The surface this antibody covered was a mostly helical patch on a TetR/AcrR family transcriptional regulator from Micromonosporaceae, annotated as the repressor of the nem operon. The binder was an Fv, and residues are numbered sequentially along each chain, without an antibody numbering scheme. The structures and outcomes here all came from computation, and no affinity was measured.

Target: MARTREFDLDTAVDAAMGVFRAKGYEGASMRDLAEATNLGSGSLYAAFGSKEGLYLAALDRYRHGTPPHW

Starting antibody: VH: QVQLQQPGAELVKPGASVKVSCKASGYSSTLAILYWVKQRPGQGLEWIGRIVLNRDDTNYNQKFKGKATLTVDKSSSTAYMQLSSLTSEDSAVYYCAILFTIGDDLYIYWGQGTSVTVSS VL: DIVMTQSQKFMSTSVGDRVSVTCKASQNIDDLVAWYQQKPGQSPKALIYSASTRLSGVPDRFTGSGSGTDFTLTISNVQSEDLAEYFCQQLESIPPTFGAGTKLELK

Modelled complex:
Amino acid sequence: MARTREFDLDTAVDAAMGVFRAKGYEGASMRDLAEATNLGSGSLYAAFGSKEGLYLAALDRYRHGTPPHW
Amino acid sequence: QVQLQQPGAELVKPGASVKVSCKASGYSSTLAILYWVKQRPGQGLEWIGRIVLNRDDTNYNQKFKGKATLTVDKSSSTAYMQLSSLTSEDSAVYYCAILFTIGDDLYIYWGQGTSVTVSS
Amino acid sequence: DIVMTQSQKFMSTSVGDRVSVTCKASQNIDDLVAWYQQKPGQSPKALIYSASTRLSGVPDRFTGSGSGTDFTLTISNVQSEDLAEYFCQQLESIPPTFGAGTKLELK
Repeated sequence: MARTREFDLDTAVDAAMGVFRAKGYEGASMRDLAEATNLGSGSLYAAFGSKEGLYLAALDRYRHGTPPHW
Repeated sequence: QVQLQQPGAELVKPGASVKVSCKASGYSSTLAILYWVKQRPGQGLEWIGRIVLNRDDTNYNQKFKGKATLTVDKSSSTAYMQLSSLTSEDSAVYYCAILFTIGDDLYIYWGQGTSVTVSS
Repeated sequence: DIVMTQSQKFMSTSVGDRVSVTCKASQNIDDLVAWYQQKPGQSPKALIYSASTRLSGVPDRFTGSGSGTDFTLTISNVQSEDLAEYFCQQLESIPPTFGAGTKLELK
């Protein structure tokens, strides 16, 4: 269901942010991001459209705060 | 079977606006986004923006901010792109494309395109 | 914006040949490239993403290779239905820009 997918994406975005903080934007490969989020590269592409799209989603979630599960 | 239905053509006057629809059906995925792409005759493809179908999140090519507005009607699974303040430079074929996964497999399907003609 | 350059606008080939379409990115994009086919009067069809991963239903005579800035789409055993225009697209940054295209024509 769409609501469950949104929760999964929020978790993925949080994990991706961890990679971006550890390696920087350019240092984070899509392989690193796939491993950290536990999603295939196709799923990351389908959800975010590009590496920068994923990064912007991570920044937005980080800046605006979300329910505290991190 | 996935289908993206777009109107075939729109004839509009300079300065007006047009709203192009893209009705998505037949896909079954929890991850789906929809892109809009512009193609002028004899030119390549220009990415306009994308919208996450179930969250109304958008990203735009900066070139198209102010020109294009992307929305979605979740109840009908229909995405819309509104083009404002039309000029002859906006005459093009506009495609929508849906991106989704089943398992680990990525699927990308394109609509047939809408030919927008801006003419006085 | 990242520029994707397809230096050959046209390429001539014959059925049964092996042809390679090239694409160069203006900066390192790792393997973040996709390839599309567009036949006259039709919408684009996605062939490959992540430089070398074929989408479902794409014949295995289509292969992608490369990383960094230089990418290649190779069509082995060209068929008449492969005569089309081919575009690369970078998946690194917004906007995920396309190359200008390479038209594959019959000799």

At the outset, the heavy chain lay over target Arg5, Leu9 and the stretch from Gly42 to Gly49, while the light chain reached Tyr25, Met30, Lys51 and Glu52. The two chains shared target Gly42 and Tyr45. Each variant was built from, and compared with, the parent sequence, meaning the best design up to that point.

Heavy-chain V52H tightened the predicted hold on the target. In CDR-H2, valine had only grazed target Ala47, whereas histidine rested against it and hydrogen-bonded to its backbone. Alanine offers polar partners only through its main chain, and the imidazole apparently had the reach and chemistry to use one. His52 entered the parent sequence.

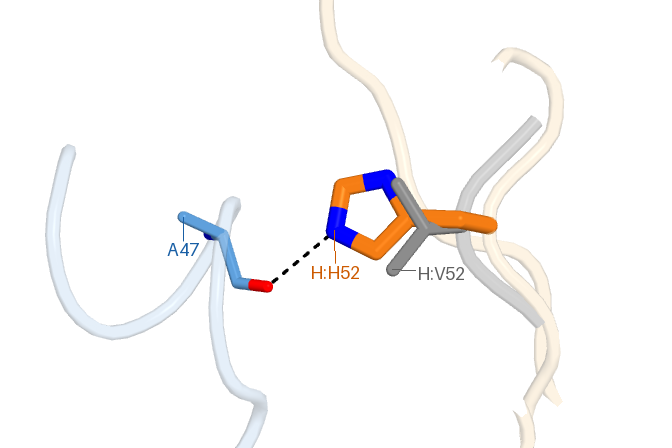
Heavy-chain V52H beside target Ala47, with the old side chain gray, the new one orange and the target blue. The close-ups each come from a single predicted structure, whose polar contacts are dashed; a bond that most other predictions lack is treated as absent in the text.

Heavy-chain H52I made for a worse predicted binder. The hydrogen bond disappeared, and contact with target Ala47 became marginal again. Isoleucine behaved much like the original valine, suggesting that a branched aliphatic group fitted less well here than the flat, polar ring. Histidine stayed.

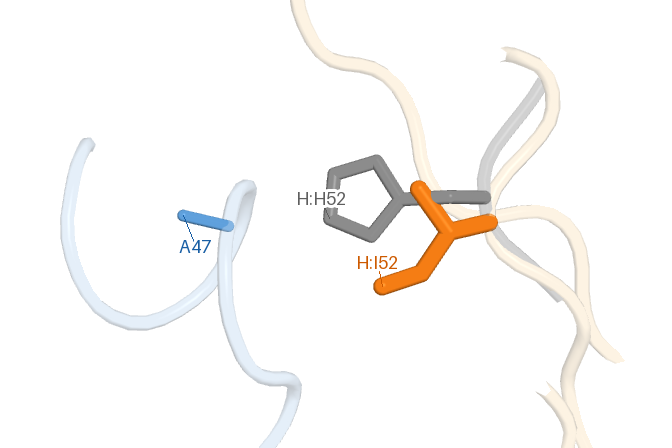
Heavy-chain H52I next to target Ala47.

Light-chain E92Y did little to modelled binding. This CDR-L3 residue lost its side-chain hydrogen bond to target Tyr25 and its backbone bond to Lys51, but kept backbone bonds to Tyr25 and Glu52 and now lay against Lys51. Light-chain Asp30 gained a salt bridge to that lysine, while heavy-chain Arg55 lost one to target Asp10. Gains and losses may have cancelled, and the parent sequence kept glutamate.

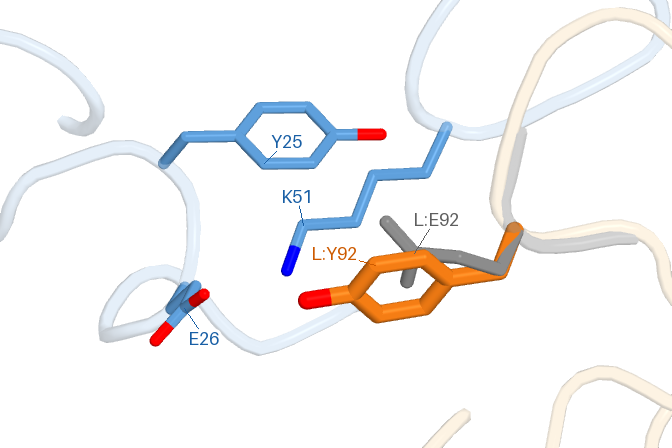
Light-chain E92Y with target Tyr25, Glu26 and Lys51.

With light-chain I94V, predicted engagement was impaired. Both residues touched target Glu52 and bonded to it through their own backbone, so the local contacts did not explain the decline. The salt bridge from heavy-chain Arg55 to target Asp10 was lost, but that had also happened with E92Y at no clear cost. Ile94 was retained.

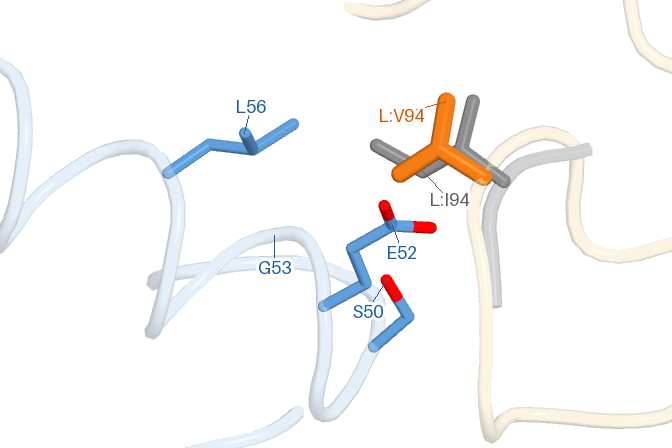
Light-chain I94V among target Ser50, Glu52, Gly53 and Leu56.

Heavy-chain L106V left the modelled grip far looser. The CDR-H3 leucine had spanned target Gly42 and Ala46, and valine reached only Gly42. Such small residues leave a helix face open for a partner's side chain to cover, and valine was probably too short to do so. Leucine remained.

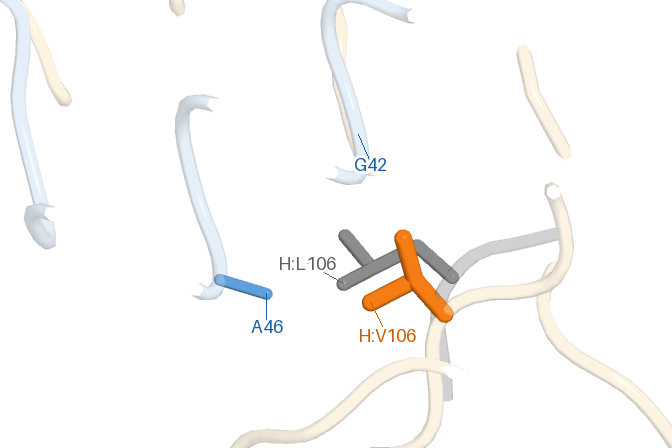
Heavy-chain L106V over target Gly42 and Ala46.

Light-chain L91N gave an essentially unchanged binder in the prediction. Asparagine preserved the contact with target Tyr45 and the backbone bond to Lys51, and also touched Ser50. A main-chain bond can survive a side-chain swap, which may be why a polar residue of similar size was tolerated. The change was not adopted.

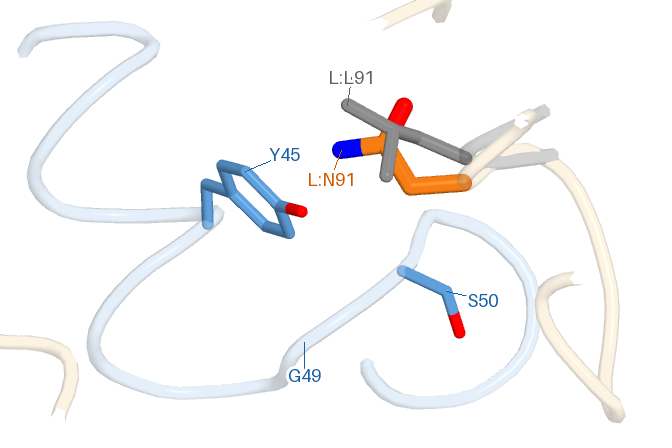
Light-chain L91N near target Tyr45, Gly49 and Ser50.

Heavy-chain L99V made no real difference to computed binding. In CDR-H3, leucine had been only brushing target Tyr45 and Ala46, and valine settled more closely against both. Either hydrophobic residue seemed adequate, and the closer contact brought no clear benefit, so Leu99 stayed.

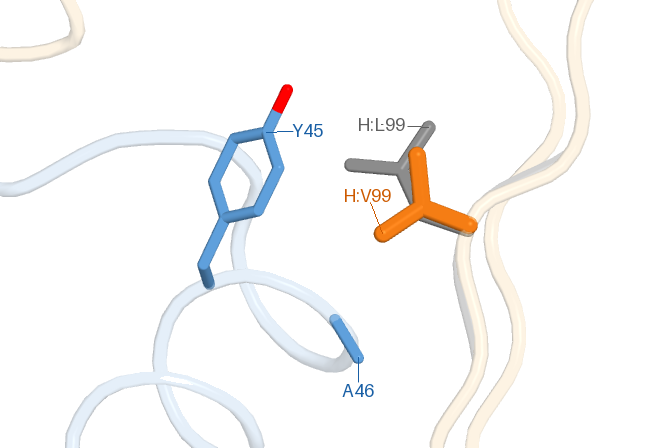
Heavy-chain L99V beside target Tyr45 and Ala46.

When the binder took on heavy-chain I33S, its predicted engagement was enhanced. Isoleucine in CDR-H1 had made nonpolar contact with target Ala46 and Ala47. Serine hydrogen-bonded to the backbone of both, and its own main chain bonded to Ala46. Nearby, heavy-chain Leu31 gained a backbone bond to Ala47, and heavy-chain Arg50 bonded to the backbone of Ala47 and Phe48, although His52 lost its bond to Ala47.

Carbonyls near the end of a helix often lack partners, and the small serine probably let the antibody approach and satisfy them. Ser33 joined the parent sequence.

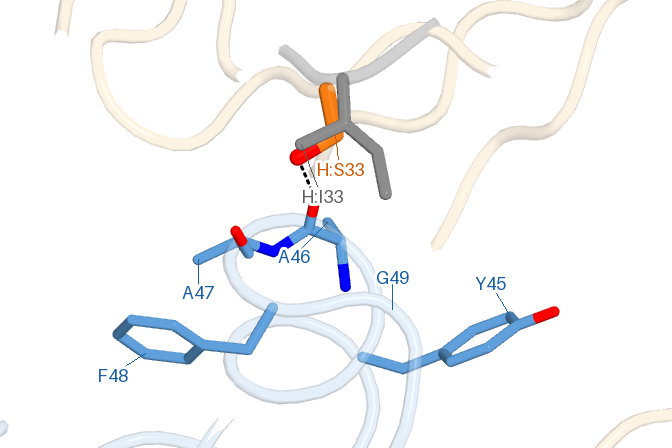
Heavy-chain I33S along the target stretch from Tyr45 to Gly49.

Heavy-chain T30M/T101L loosened the predicted hold. At position 30 in CDR-H1, methionine leaned on target Arg5, which threonine had only skimmed. At position 101 in CDR-H3, leucine still touched target Ser43 but gave up threonine's hydrogen bond to it and the contact with Gly42. Losing the hydroxyl was a plausible cause, though neither change was tested alone. Both threonines were kept.

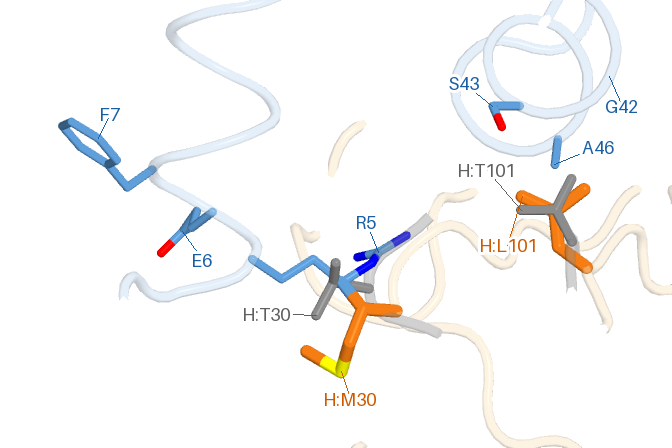
Heavy-chain T30M/T101L with target Arg5, Glu6, Phe7, Gly42, Ser43 and Ala46.

Heavy-chain L31Y yielded about as good a predicted binder as the parent sequence. Tyrosine maintained leucine's contacts with target Leu9 and Ala47, including the backbone bond, traded Phe7 for Leu39 and Ser43, and hydrogen-bonded to the backbone of Arg3. There was evidently room for a ring, but its wider reach earned no advantage, and Leu31 remained.

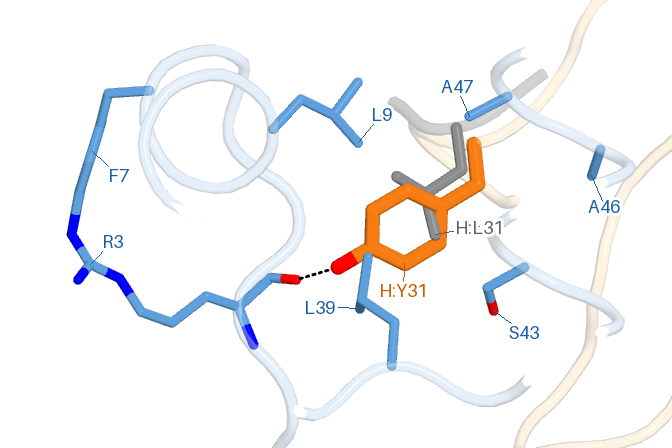
Heavy-chain L31Y among target Arg3, Phe7, Leu9, Leu39, Ser43 and Ala47.

Heavy-chain S28T had little effect on expected binding. Serine had faint contact with target Thr4, and threonine had no persistent partner, although heavy-chain Thr30 moved against Arg5. This part of CDR-H1 appeared peripheral, and the change was dropped.

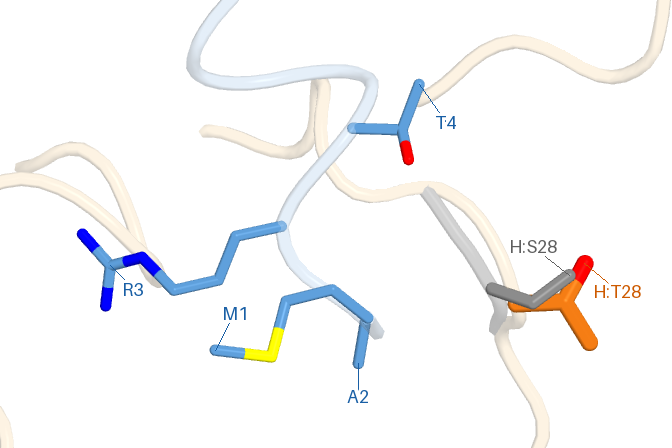
Heavy-chain S28T near the target's N-terminal residues, Met1 to Thr4.

With heavy-chain G103L, modelled engagement was preserved. The CDR-H3 glycine had just grazed target Ser43, and leucine found no stable contact. Its neighbour, heavy-chain Asp104, gained hydrogen bonds to target Ser43 and the backbone of Gly40. The loop seemed to adjust without net gain, so glycine stayed.

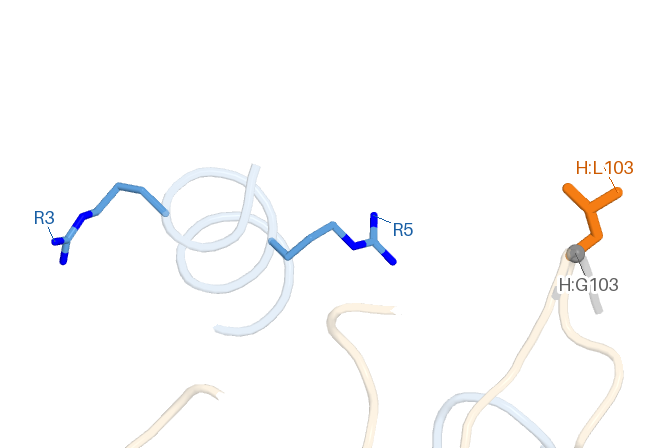
Heavy-chain G103L with target Arg3 and Arg5.

Heavy-chain G26K/S28M left the predicted hold much as it was. Position 26 had no lasting target contact as either residue, methionine lost serine's slight touch on target Thr4, and heavy-chain Thr30 again met Arg5. Length and charge seemed to offer little on this rim of CDR-H1, and neither change was carried forward.

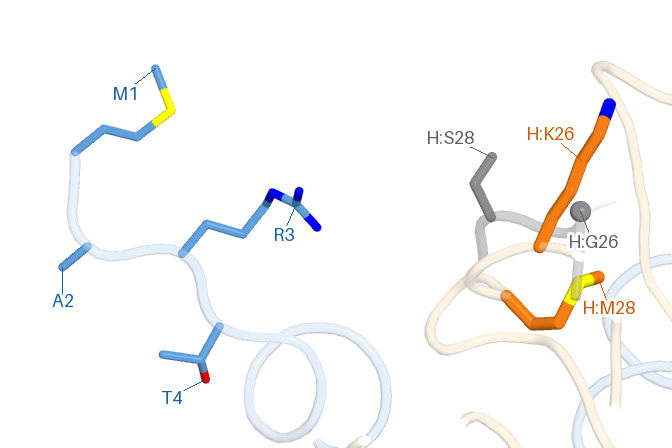
Heavy-chain G26K/S28M near target Met1, Ala2, Arg3 and Thr4.

Light-chain L32M/E92D made for a better predicted binder. Methionine in CDR-L1 lay against target Met30 and Lys51, as leucine had. Aspartate kept the hydrogen bonds to target Tyr25 and Glu52, made less nonpolar contact with Tyr25, and added a backbone bond to Lys51 that glutamate had shown in some earlier models. Elsewhere, heavy-chain Leu31 and Thr101 lost their bonds to target Ala47 and Ser43, and light-chain Ser93 lost contact with Glu52.

A flexible methionine and a shorter acid may have seated the light chain better around Lys51, but the contacts did not clearly account for the gain, and neither change could be credited alone. Both entered the parent sequence.

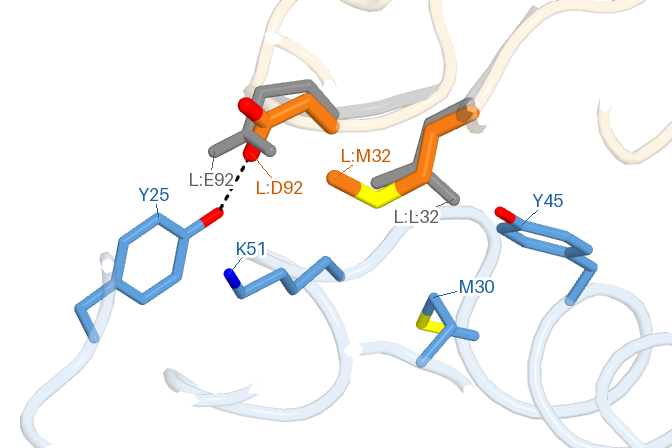
Light-chain L32M/E92D with target Tyr25, Met30, Tyr45 and Lys51.

The heavy-chain/light-chain pair H52K/D30L hurt predicted binding. Heavy-chain Lys52 only brushed target Leu9 and Ala47, losing histidine's firm contact with the latter, while light-chain Leu30 sat closer to target Ser29 than aspartate had. Heavy-chain Arg55 left target Leu9 and switched its salt bridge from Asp10 to Glu6. The result fitted a preference for histidine at 52, though the light-chain change could have contributed. Both were discarded.

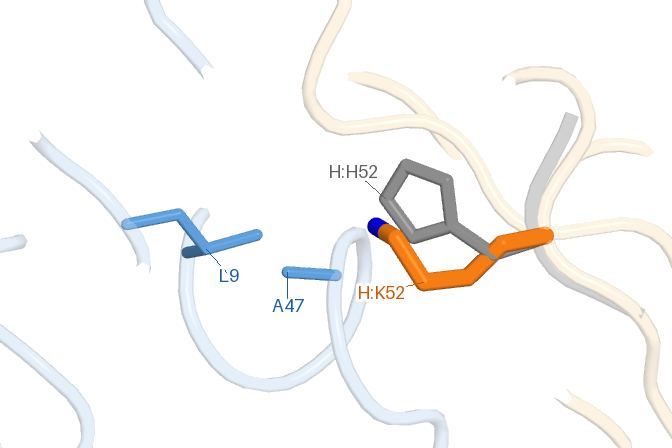
Heavy-chain H52K beside target Leu9 and Ala47.

On taking light-chain M32V, the binder was expected to engage the target less well. Valine touched target Tyr45 instead of Met30 and Lys51. Light-chain Asp92 also lost its side-chain bond to Tyr25 and its backbone bond to Lys51, and heavy-chain Leu99 came away from Ala46. Leucine and methionine had both reached target Met30 and Lys51, so valine was probably too short. Methionine was retained.

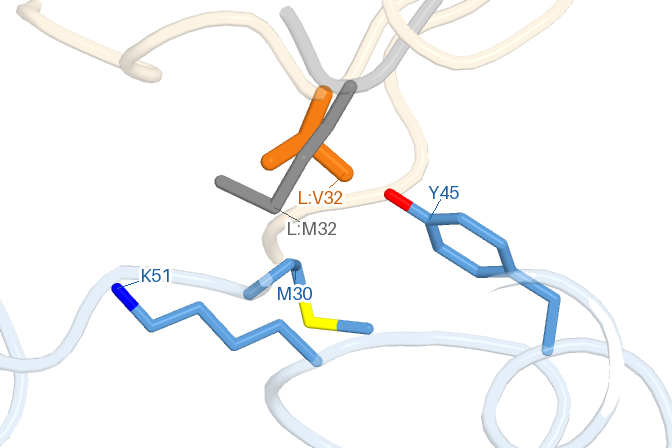
Light-chain M32V among target Met30, Tyr45 and Lys51.

Heavy-chain T30D/A32W left the computed grip about the same. Aspartate lost threonine's contact with target Arg5 and formed no steady salt bridge, despite the complementary charge. Tryptophan only skimmed target Ala46 and Ala47, hardly more than alanine had managed, and heavy-chain Ser33 lost its bond to Ala47. The extra bulk apparently added little interface, and the parent sequence stood.

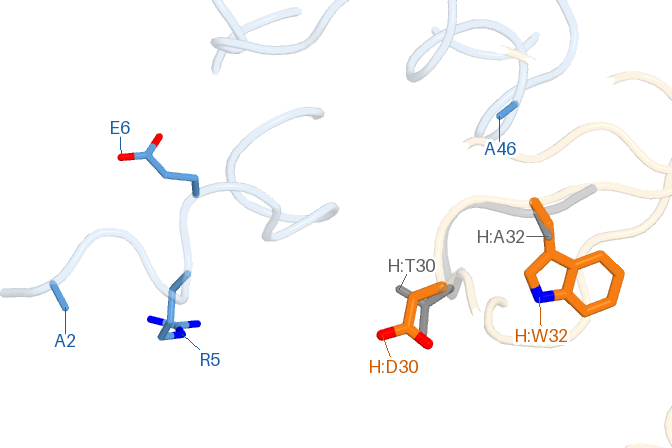
Heavy-chain T30D/A32W with target Ala2, Arg5, Glu6 and Ala46.

The heavy-chain/light-chain pair G103N/I94L gave a comparable predicted binder. Heavy-chain Asn103 lost glycine's slight contact with target Ser43, while heavy-chain Thr101 regained its bond to Ser43 and its contact with Gly42. Light-chain Leu94 met target Glu52 just as isoleucine had. Given the earlier result with valine, side-chain size may have mattered at 94, although this pairing could not establish it. Neither change was kept.

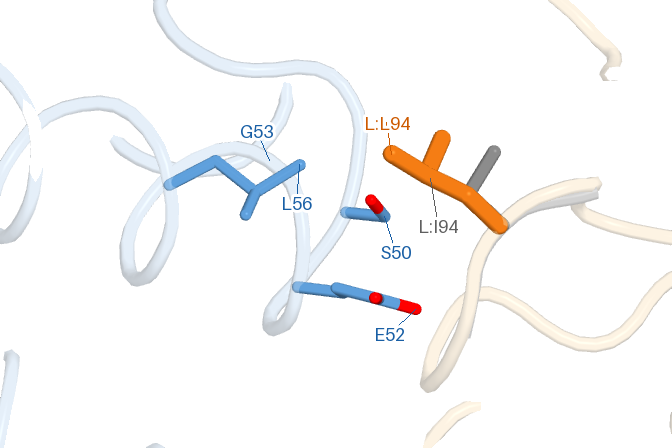
Light-chain I94L among target Ser50, Glu52, Gly53 and Leu56.

The best design overall therefore carried heavy-chain I33S/V52H and light-chain L32M/E92D. It was predicted to bind far better than the starting antibody, and its interface was modelled with confidence.

Final antibody: VH: QVQLQQPGAELVKPGASVKVSCKASGYSSTLASLYWVKQRPGQGLEWIGRIHLNRDDTNYNQKFKGKATLTVDKSSSTAYMQLSSLTSEDSAVYYCAILFTIGDDLYIYWGQGTSVTVSS VL: DIVMTQSQKFMSTSVGDRVSVTCKASQNIDDMVAWYQQKPGQSPKALIYSASTRLSGVPDRFTGSGSGTDFTLTISNVQSEDLAEYFCQQLDSIPPTFGAGTKLELK

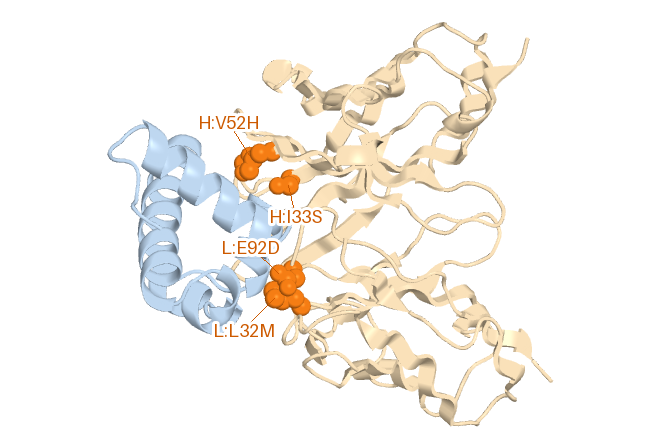
The whole final complex, with the target pale blue, the binder pale orange and the side chains that differ from the start as orange spheres.

For this target, the predictions favored close approach to the backbone of Ala46, Ala47 and Phe48. That meant a small hydroxyl side chain at heavy-chain 33, supported by hydrogen bonds from Arg50, with histidine against Ala47 at position 52. Heavy-chain 106 needed a hydrophobic residue with leucine's reach to cover target Gly42 and Ala46. Around that core, heavy-chain Thr101 met target Ser43, Asp104 bonded to Gly40, and Arg55 paired with Asp10, although these contacts varied between models.

On the light chain, the models favored a long nonpolar side chain at 32 against target Met30 and Lys51, with methionine there and aspartate at 92 the best combination tried. CDR-L3 positions 91, 92 and 94 supplied main-chain bonds to target Tyr25, Lys51 and Glu52, and tolerated some side-chain variety.

The changes to avoid were shortening heavy-chain 106, light-chain 32 or light-chain 94 to valine, and placing a branched aliphatic residue at heavy-chain 33 or 52. Extra bulk or charge at heavy-chain 26, 28 and 103 brought no predicted benefit in the variants tried, where those side chains found no steady partner on the target.